Scientist: The target is Os04g0348600, a rice protein, or possibly one domain of it: MAQRVGHSADGVFVMIVDEDKSHANFARGMLSSLNFHVIVYSSPVNALVFLENNAQDVAVVLAAVDMKQLSGFQFLEAARVKRQDLQVISK

The starting binder is a 90-residue minibinder: DEDDPSYGNEREDIELLQELALELYELFEEFFELIKNVKKFFPGLSKKEREAIISKISKEFMYEMERVAEEFAKVIKRIRKRRRRRRERA

Where do they meet?

Colleague: Two binder helices lie across a largely hydrophobic target surface. The first runs from target Q87, I89 and K91 to the helix bearing H23, F26 and M30. The second covers target L34, F36, A59 and V60. All structures and outcomes here are computed; none is measured.

Scientist: The first round edits the binder with E70I. What happens?

Colleague: The predicted effect is neutral. Neither side chain at this second-helix position keeps hold of the target, so the added hydrophobic surface has no partner. The starting design remains the parent sequence, the best so far, on which each round builds.

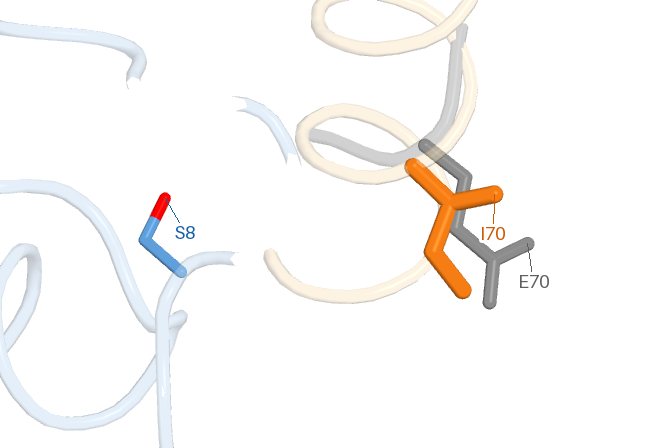
E70I near target S8, with the old side chain gray, the new one orange and target residues blue. Throughout, dashed lines are the polar contacts of just the one model drawn; a bond that most other predictions lack is treated as absent in the text.

Scientist: And F72D+I76L?

Colleague: The predicted effect is strongly negative. In the parent sequence, F72 rests against target F36, A59 and V60, and I76 against target V12 and A59. The variant cannot be placed reliably. Burying a charged aspartate in that oily patch is probably costly, though I76L may contribute.

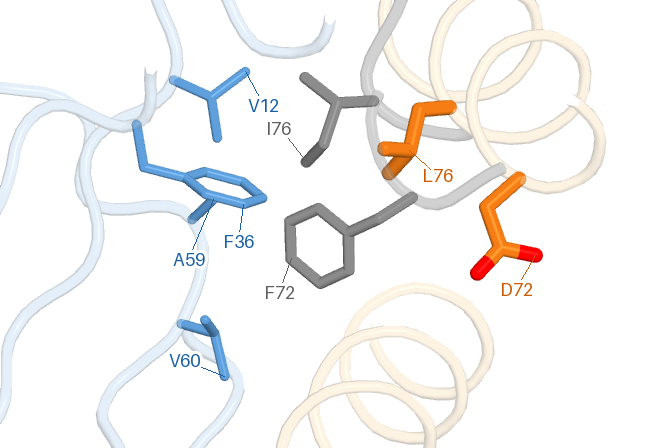
F72D+I76L laid onto the earlier pose, with target V12, F36, A59 and V60.

Scientist: What about Y25N+F72N?

Colleague: Strongly negative in the prediction, with no dependable pose. Y25, on the first helix, normally lies against target L62 and K91. Both helices trade a large ring for a small polar amide, which would plausibly leave hydrophobic surface uncovered.

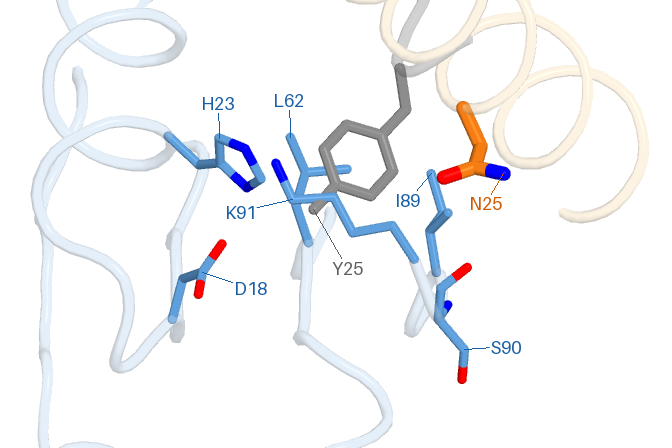
Y25N with target H23, L62, I89 and K91.

Scientist: How does F32S+E66T fare?

Colleague: It has a negative predicted effect. F32 covers target H23 and F26, while E66 leans on target L34. Both replacements are shorter and may not reach, but the variant's position is too uncertain to tell.

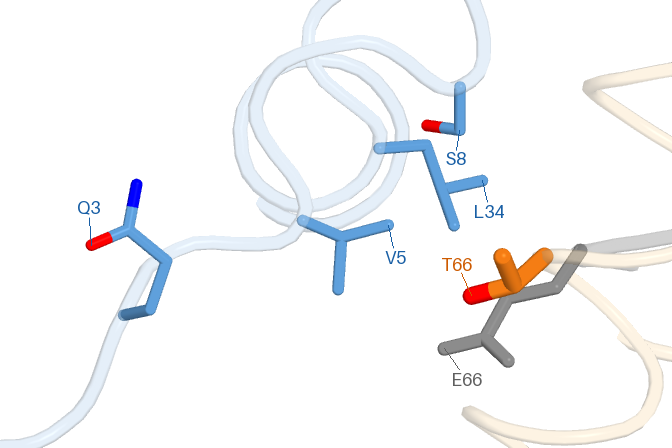
E66T with target Q3, V5, S8 and L34.

Scientist: Next is L24V+E29K.

Colleague: The predicted effect is negative. L24 only grazes target L31, L34 and F36, and E29 hydrogen-bonds to target H23. Valine shortens the reach, and lysine cannot accept a hydrogen bond as glutamate does. Either could matter, as no clear pose emerges.

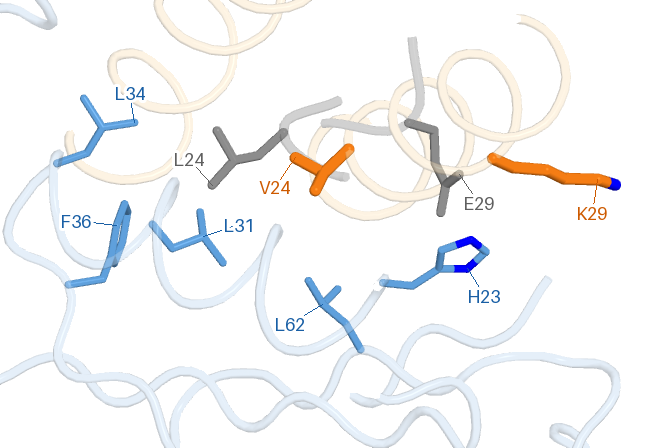
L24V+E29K with target H23, L31, L34 and F36.

Scientist: What does I14N+A69L+I76L do?

Colleague: Its predicted effect is large and negative, and the placement becomes unreliable. I14 merely brushes target Q87, but A69 sits against target L34 and F36, where leucine may be too bulky. I76L also recurs, so the cause stays open.

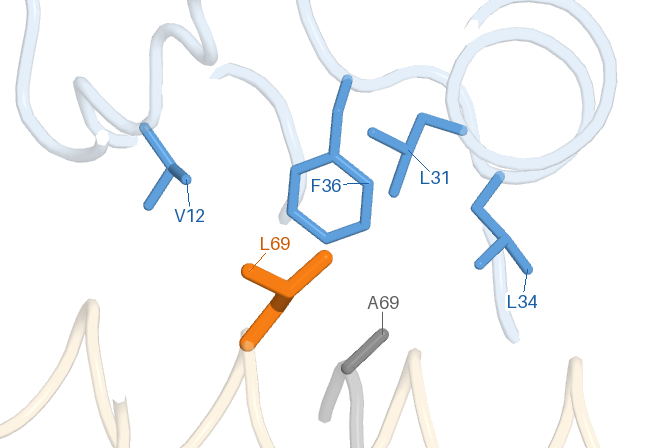
A69L with target V12, L31, L34 and F36.

Scientist: And Y25F+A69N?

Colleague: The prediction is strongly negative, without a trustworthy pose. Phenylalanine keeps the ring of Y25 and loses just the hydroxyl, whereas asparagine puts a larger, polar group against target L34 and F36. I suspect crowding at 69, as with leucine, but neither edit is isolated.

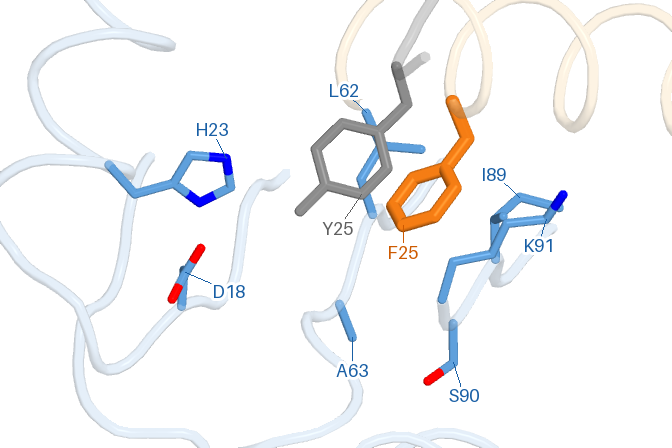
Y25F with target H23, L62, I89 and K91.

Scientist: What comes of Q18H?

Colleague: A positive predicted effect. Q18, on the first helix, hydrogen-bonds to target Q87. Histidine keeps that bond and also lays its ring against target I89, so it seems to suit a spot where polar and hydrophobic groups meet. Elsewhere, binder L24 settles against target L31, while binder R83 loses its packing with target D85. Q18H joins the parent sequence.

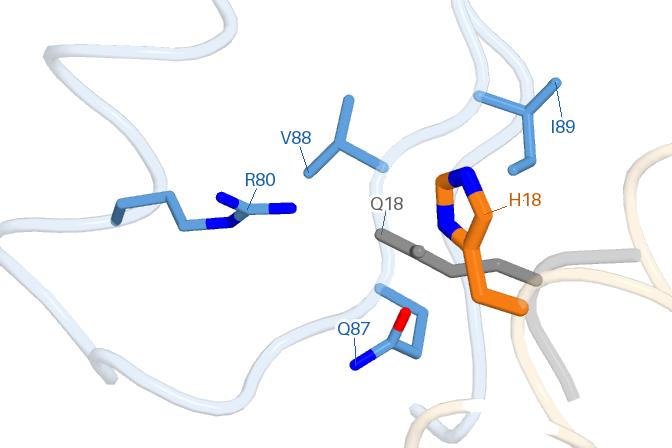
Q18H with target Q87, V88 and I89.

Scientist: Then I14L?

Colleague: The predicted effect is neutral. Isoleucine skims target Q87, and leucine skims both that and target D85. Binder A73 picks up target A9, but these changes apparently add little, and the edit is not kept.

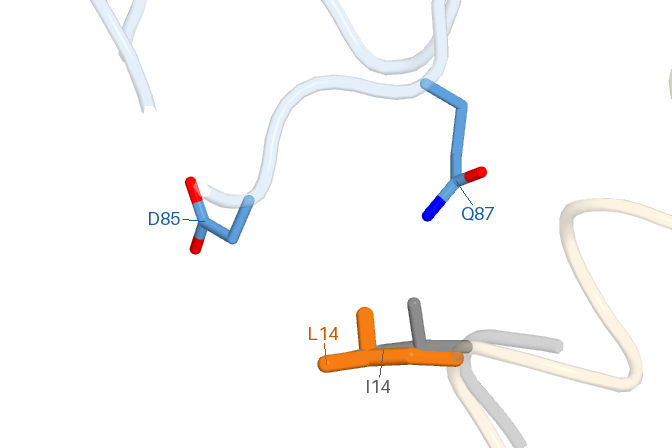
I14L with target D85 and Q87.

Scientist: How about L22F+Y25K?

Colleague: This pair's predicted effect is negative. Position 22 touches target I89 either way. K25 lies along target I89, S90 and K91 but gives up the tyrosine's contact with target L62. Binder E26 also loses its salt bridge to target K91. A positive charge beside that lysine may be unwelcome, although L22F could share the responsibility.

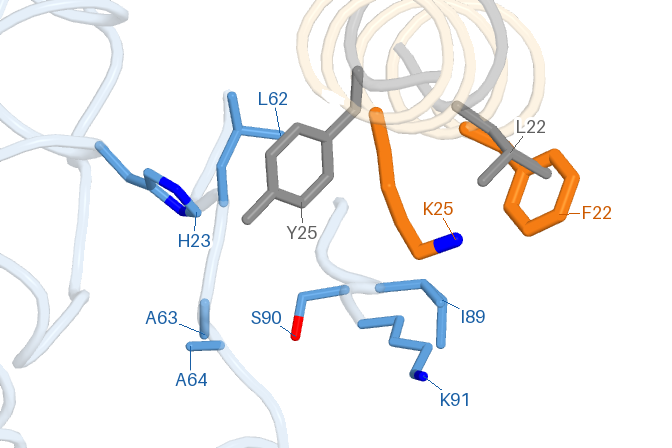
L22F+Y25K with target L62, I89, S90 and K91.

Scientist: What happens with F31H?

Colleague: Neutral, by the prediction. Histidine sits against target F26 and M30 just as phenylalanine does, suggesting that this first-helix position tolerates a more polar ring. The parent sequence keeps F31.

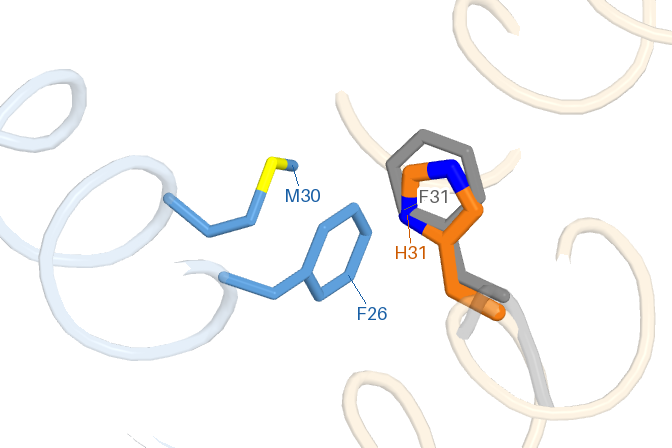
F31H with target F26 and M30.

Scientist: And F72W+R80Y?

Colleague: The predicted effect is neutral, so neither is kept. Tryptophan holds target F36 and V60, exchanging V12 and A59 for V14 and L62. R80 hardly reaches the target, while Y80 lies on target A59 and hydrogen-bonds to its backbone. However, binder L22 loses target I89, and binder L24 loses target L31 and F36. The gains and losses may cancel.

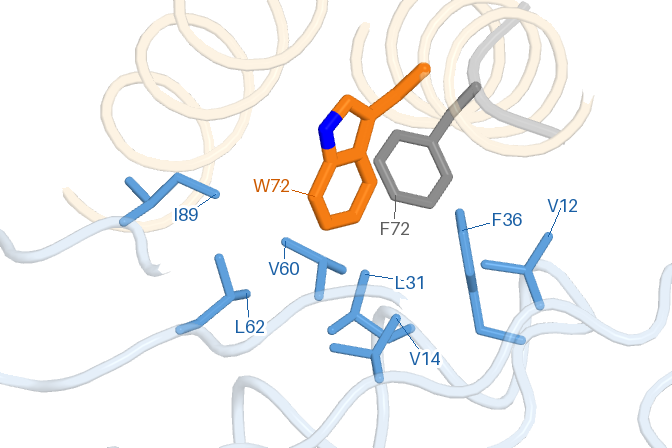
F72W with target V14, F36, V60 and L62.

Scientist: Now H18V+F72A.

Colleague: There the predicted effect is strongly negative, and no convincing pose forms. Valine cannot make the side-chain hydrogen bond of H18 to target Q87, and alanine removes the ring covering target F36 and V60. Every variant lacking a ring at 72 has fared badly, which suggests it is an anchor, though each carries another edit.

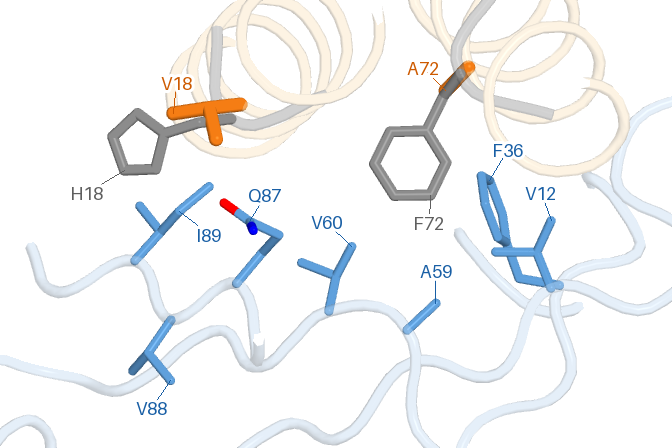
H18V+F72A with target F36, V60, Q87 and I89.

Scientist: What about I14L+F32Y?

Colleague: The predicted effect is positive, and both enter the parent sequence. L14 now packs against target D85 and makes a backbone hydrogen bond to target Q87. Y32 keeps the phenylalanine's contacts with target H23 and F26, while binder I76 loses target V12. Since I14L alone is neutral, the gain appears to need F32Y, by itself or in combination. Its hydroxyl may suit this partly polar edge.

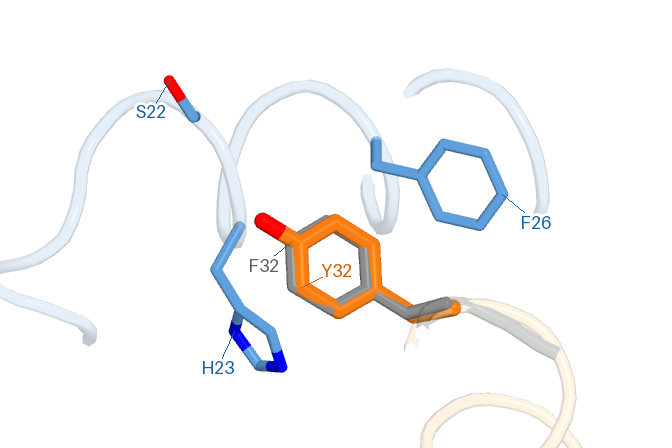
F32Y with target S22, H23 and F26.

Scientist: How does F28H+K77R turn out?

Colleague: Negative in the prediction. H28 retains the phenylalanine's contacts with target H23, F26 and A27 and adds M30. R77 hydrogen-bonds to the backbone of target D10, which lysine scarcely reaches. The added contacts don't explain the decline; perhaps burying a polar ring at 28 costs more than they return.

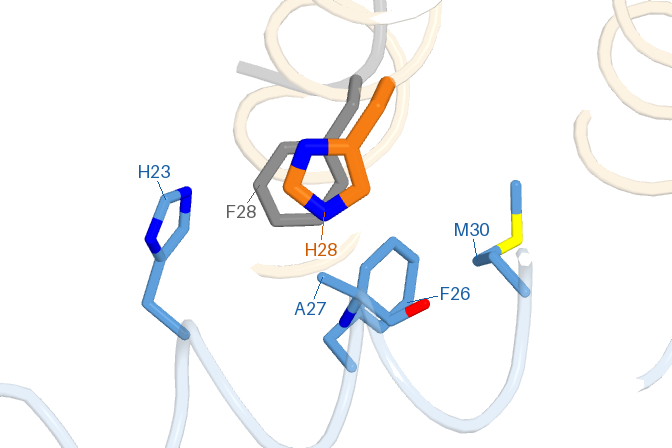
F28H with target H23, F26, A27 and M30.

Scientist: And E29Y+M65F?

Colleague: Their predicted effect is negative. F65 spreads from the methionine's contact with target L34 onto M30 and L31. But Y29 only rests against target H23, without the glutamate's hydrogen bond, and binder H18 loses its bond to target Q87. The extra packing may not make up for those bonds.

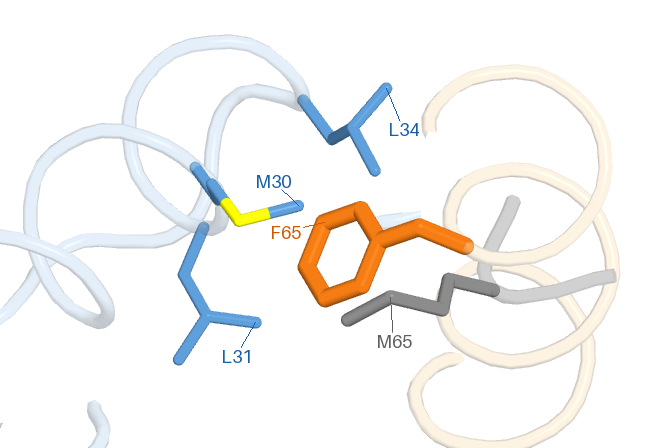
M65F with target M30, L31 and L34.

Scientist: What does L22E+A73T give?

Colleague: A positive predicted effect, and both are carried forward. E22 lies against target I89 as leucine does. T73 lightly touches target F36 as well as the V12 that alanine brushes. Such small changes don't account for the gain. Glutamate might complement nearby target K91, but no salt bridge between them appears.

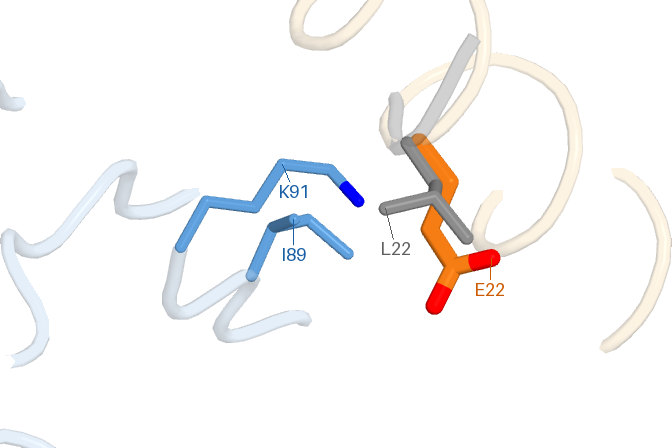
L22E with target I89 and K91.

Scientist: Then F28I+E29D+I76V?

Colleague: The predicted effect is positive, so all three join the parent sequence. I28 keeps target F26, A27 and M30 and trades H23 for L31. D29 preserves the hydrogen bond to target H23, and V76 still covers target V12 and A59. Binder L24, Y25 and Y32 gain contacts with target L31, H23 and S22, respectively. Smaller side chains may let the helices seat more closely, but no single edit can be credited.

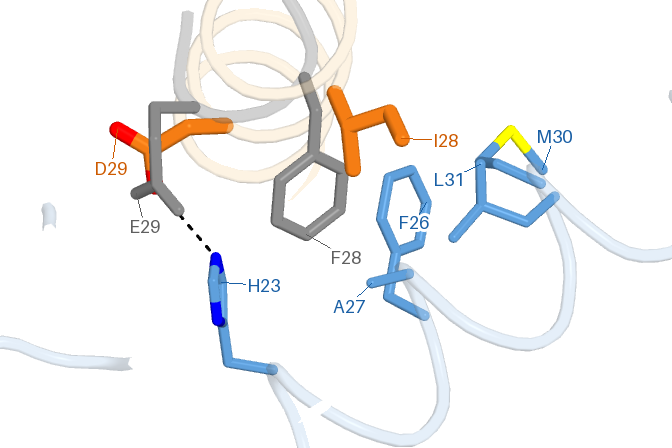
F28I+E29D with target H23, F26, A27, M30 and L31.

Scientist: What about K77N+R82Y?

Colleague: The predicted effect is neutral, and neither is kept. N77 gives up the lysine's faint touch on target D10, and position 82 has no lasting contact before or after. Binder R80 gains a salt bridge to target D57 and binder V76 loses target A59, with no apparent net benefit.

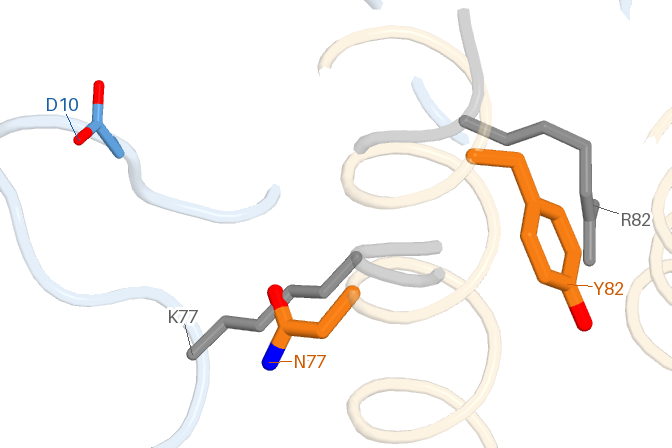
K77N+R82Y with target D10.

Scientist: Which design is best overall?

Colleague: The one carrying I14L+Q18H+L22E+F28I+E29D+F32Y+A73T+I76V. It is predicted to be far better than the start, with a confidently modelled interface.

Its sequence is: DEDDPSYGNEREDLELLHELAEELYELIDEFYELIKNVKKFFPGLSKKEREAIISKISKEFMYEMERVAEEFTKVVKRIRKRRRRRRERA

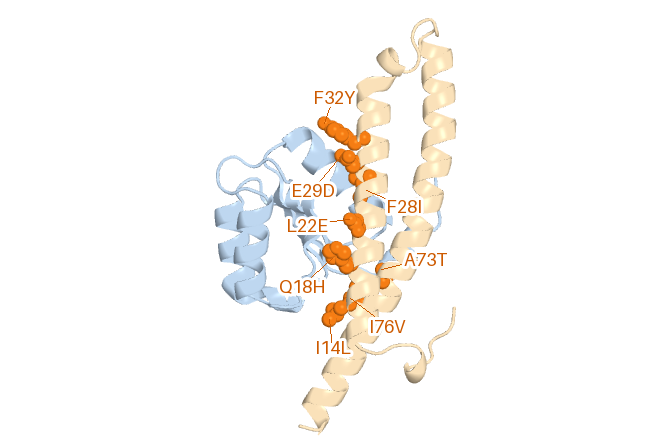
The final complex, with the target pale blue, the binder pale orange and side chains that differ from the start as orange spheres.

Scientist: So what does this target want from a binder?

Colleague: The predictions favor a hydrophobic center on the binder: a large ring at 72 over target F36 and V60, tyrosine at 25 against target L62, I89 and K91, and a small alanine at 69 by target L34 and F36. Isoleucine at 28 and valine at 76 fit alongside.

Around that, they favor histidine at 18 for target Q87 and I89, an acid at 29 for target H23, and glutamate at 26 for target K91. Tyrosine suits 32, where in the final model it packs against target H23 and F26 and hydrogen-bonds to target S22.

They disfavor small or polar replacements at 72, larger residues at 69, polar ones at 28, and losing the tyrosine at 25 or the acid at 29, though these warnings all rest on combined edits. Edits at 70 and 82, which make no steady contact, show no predicted benefit.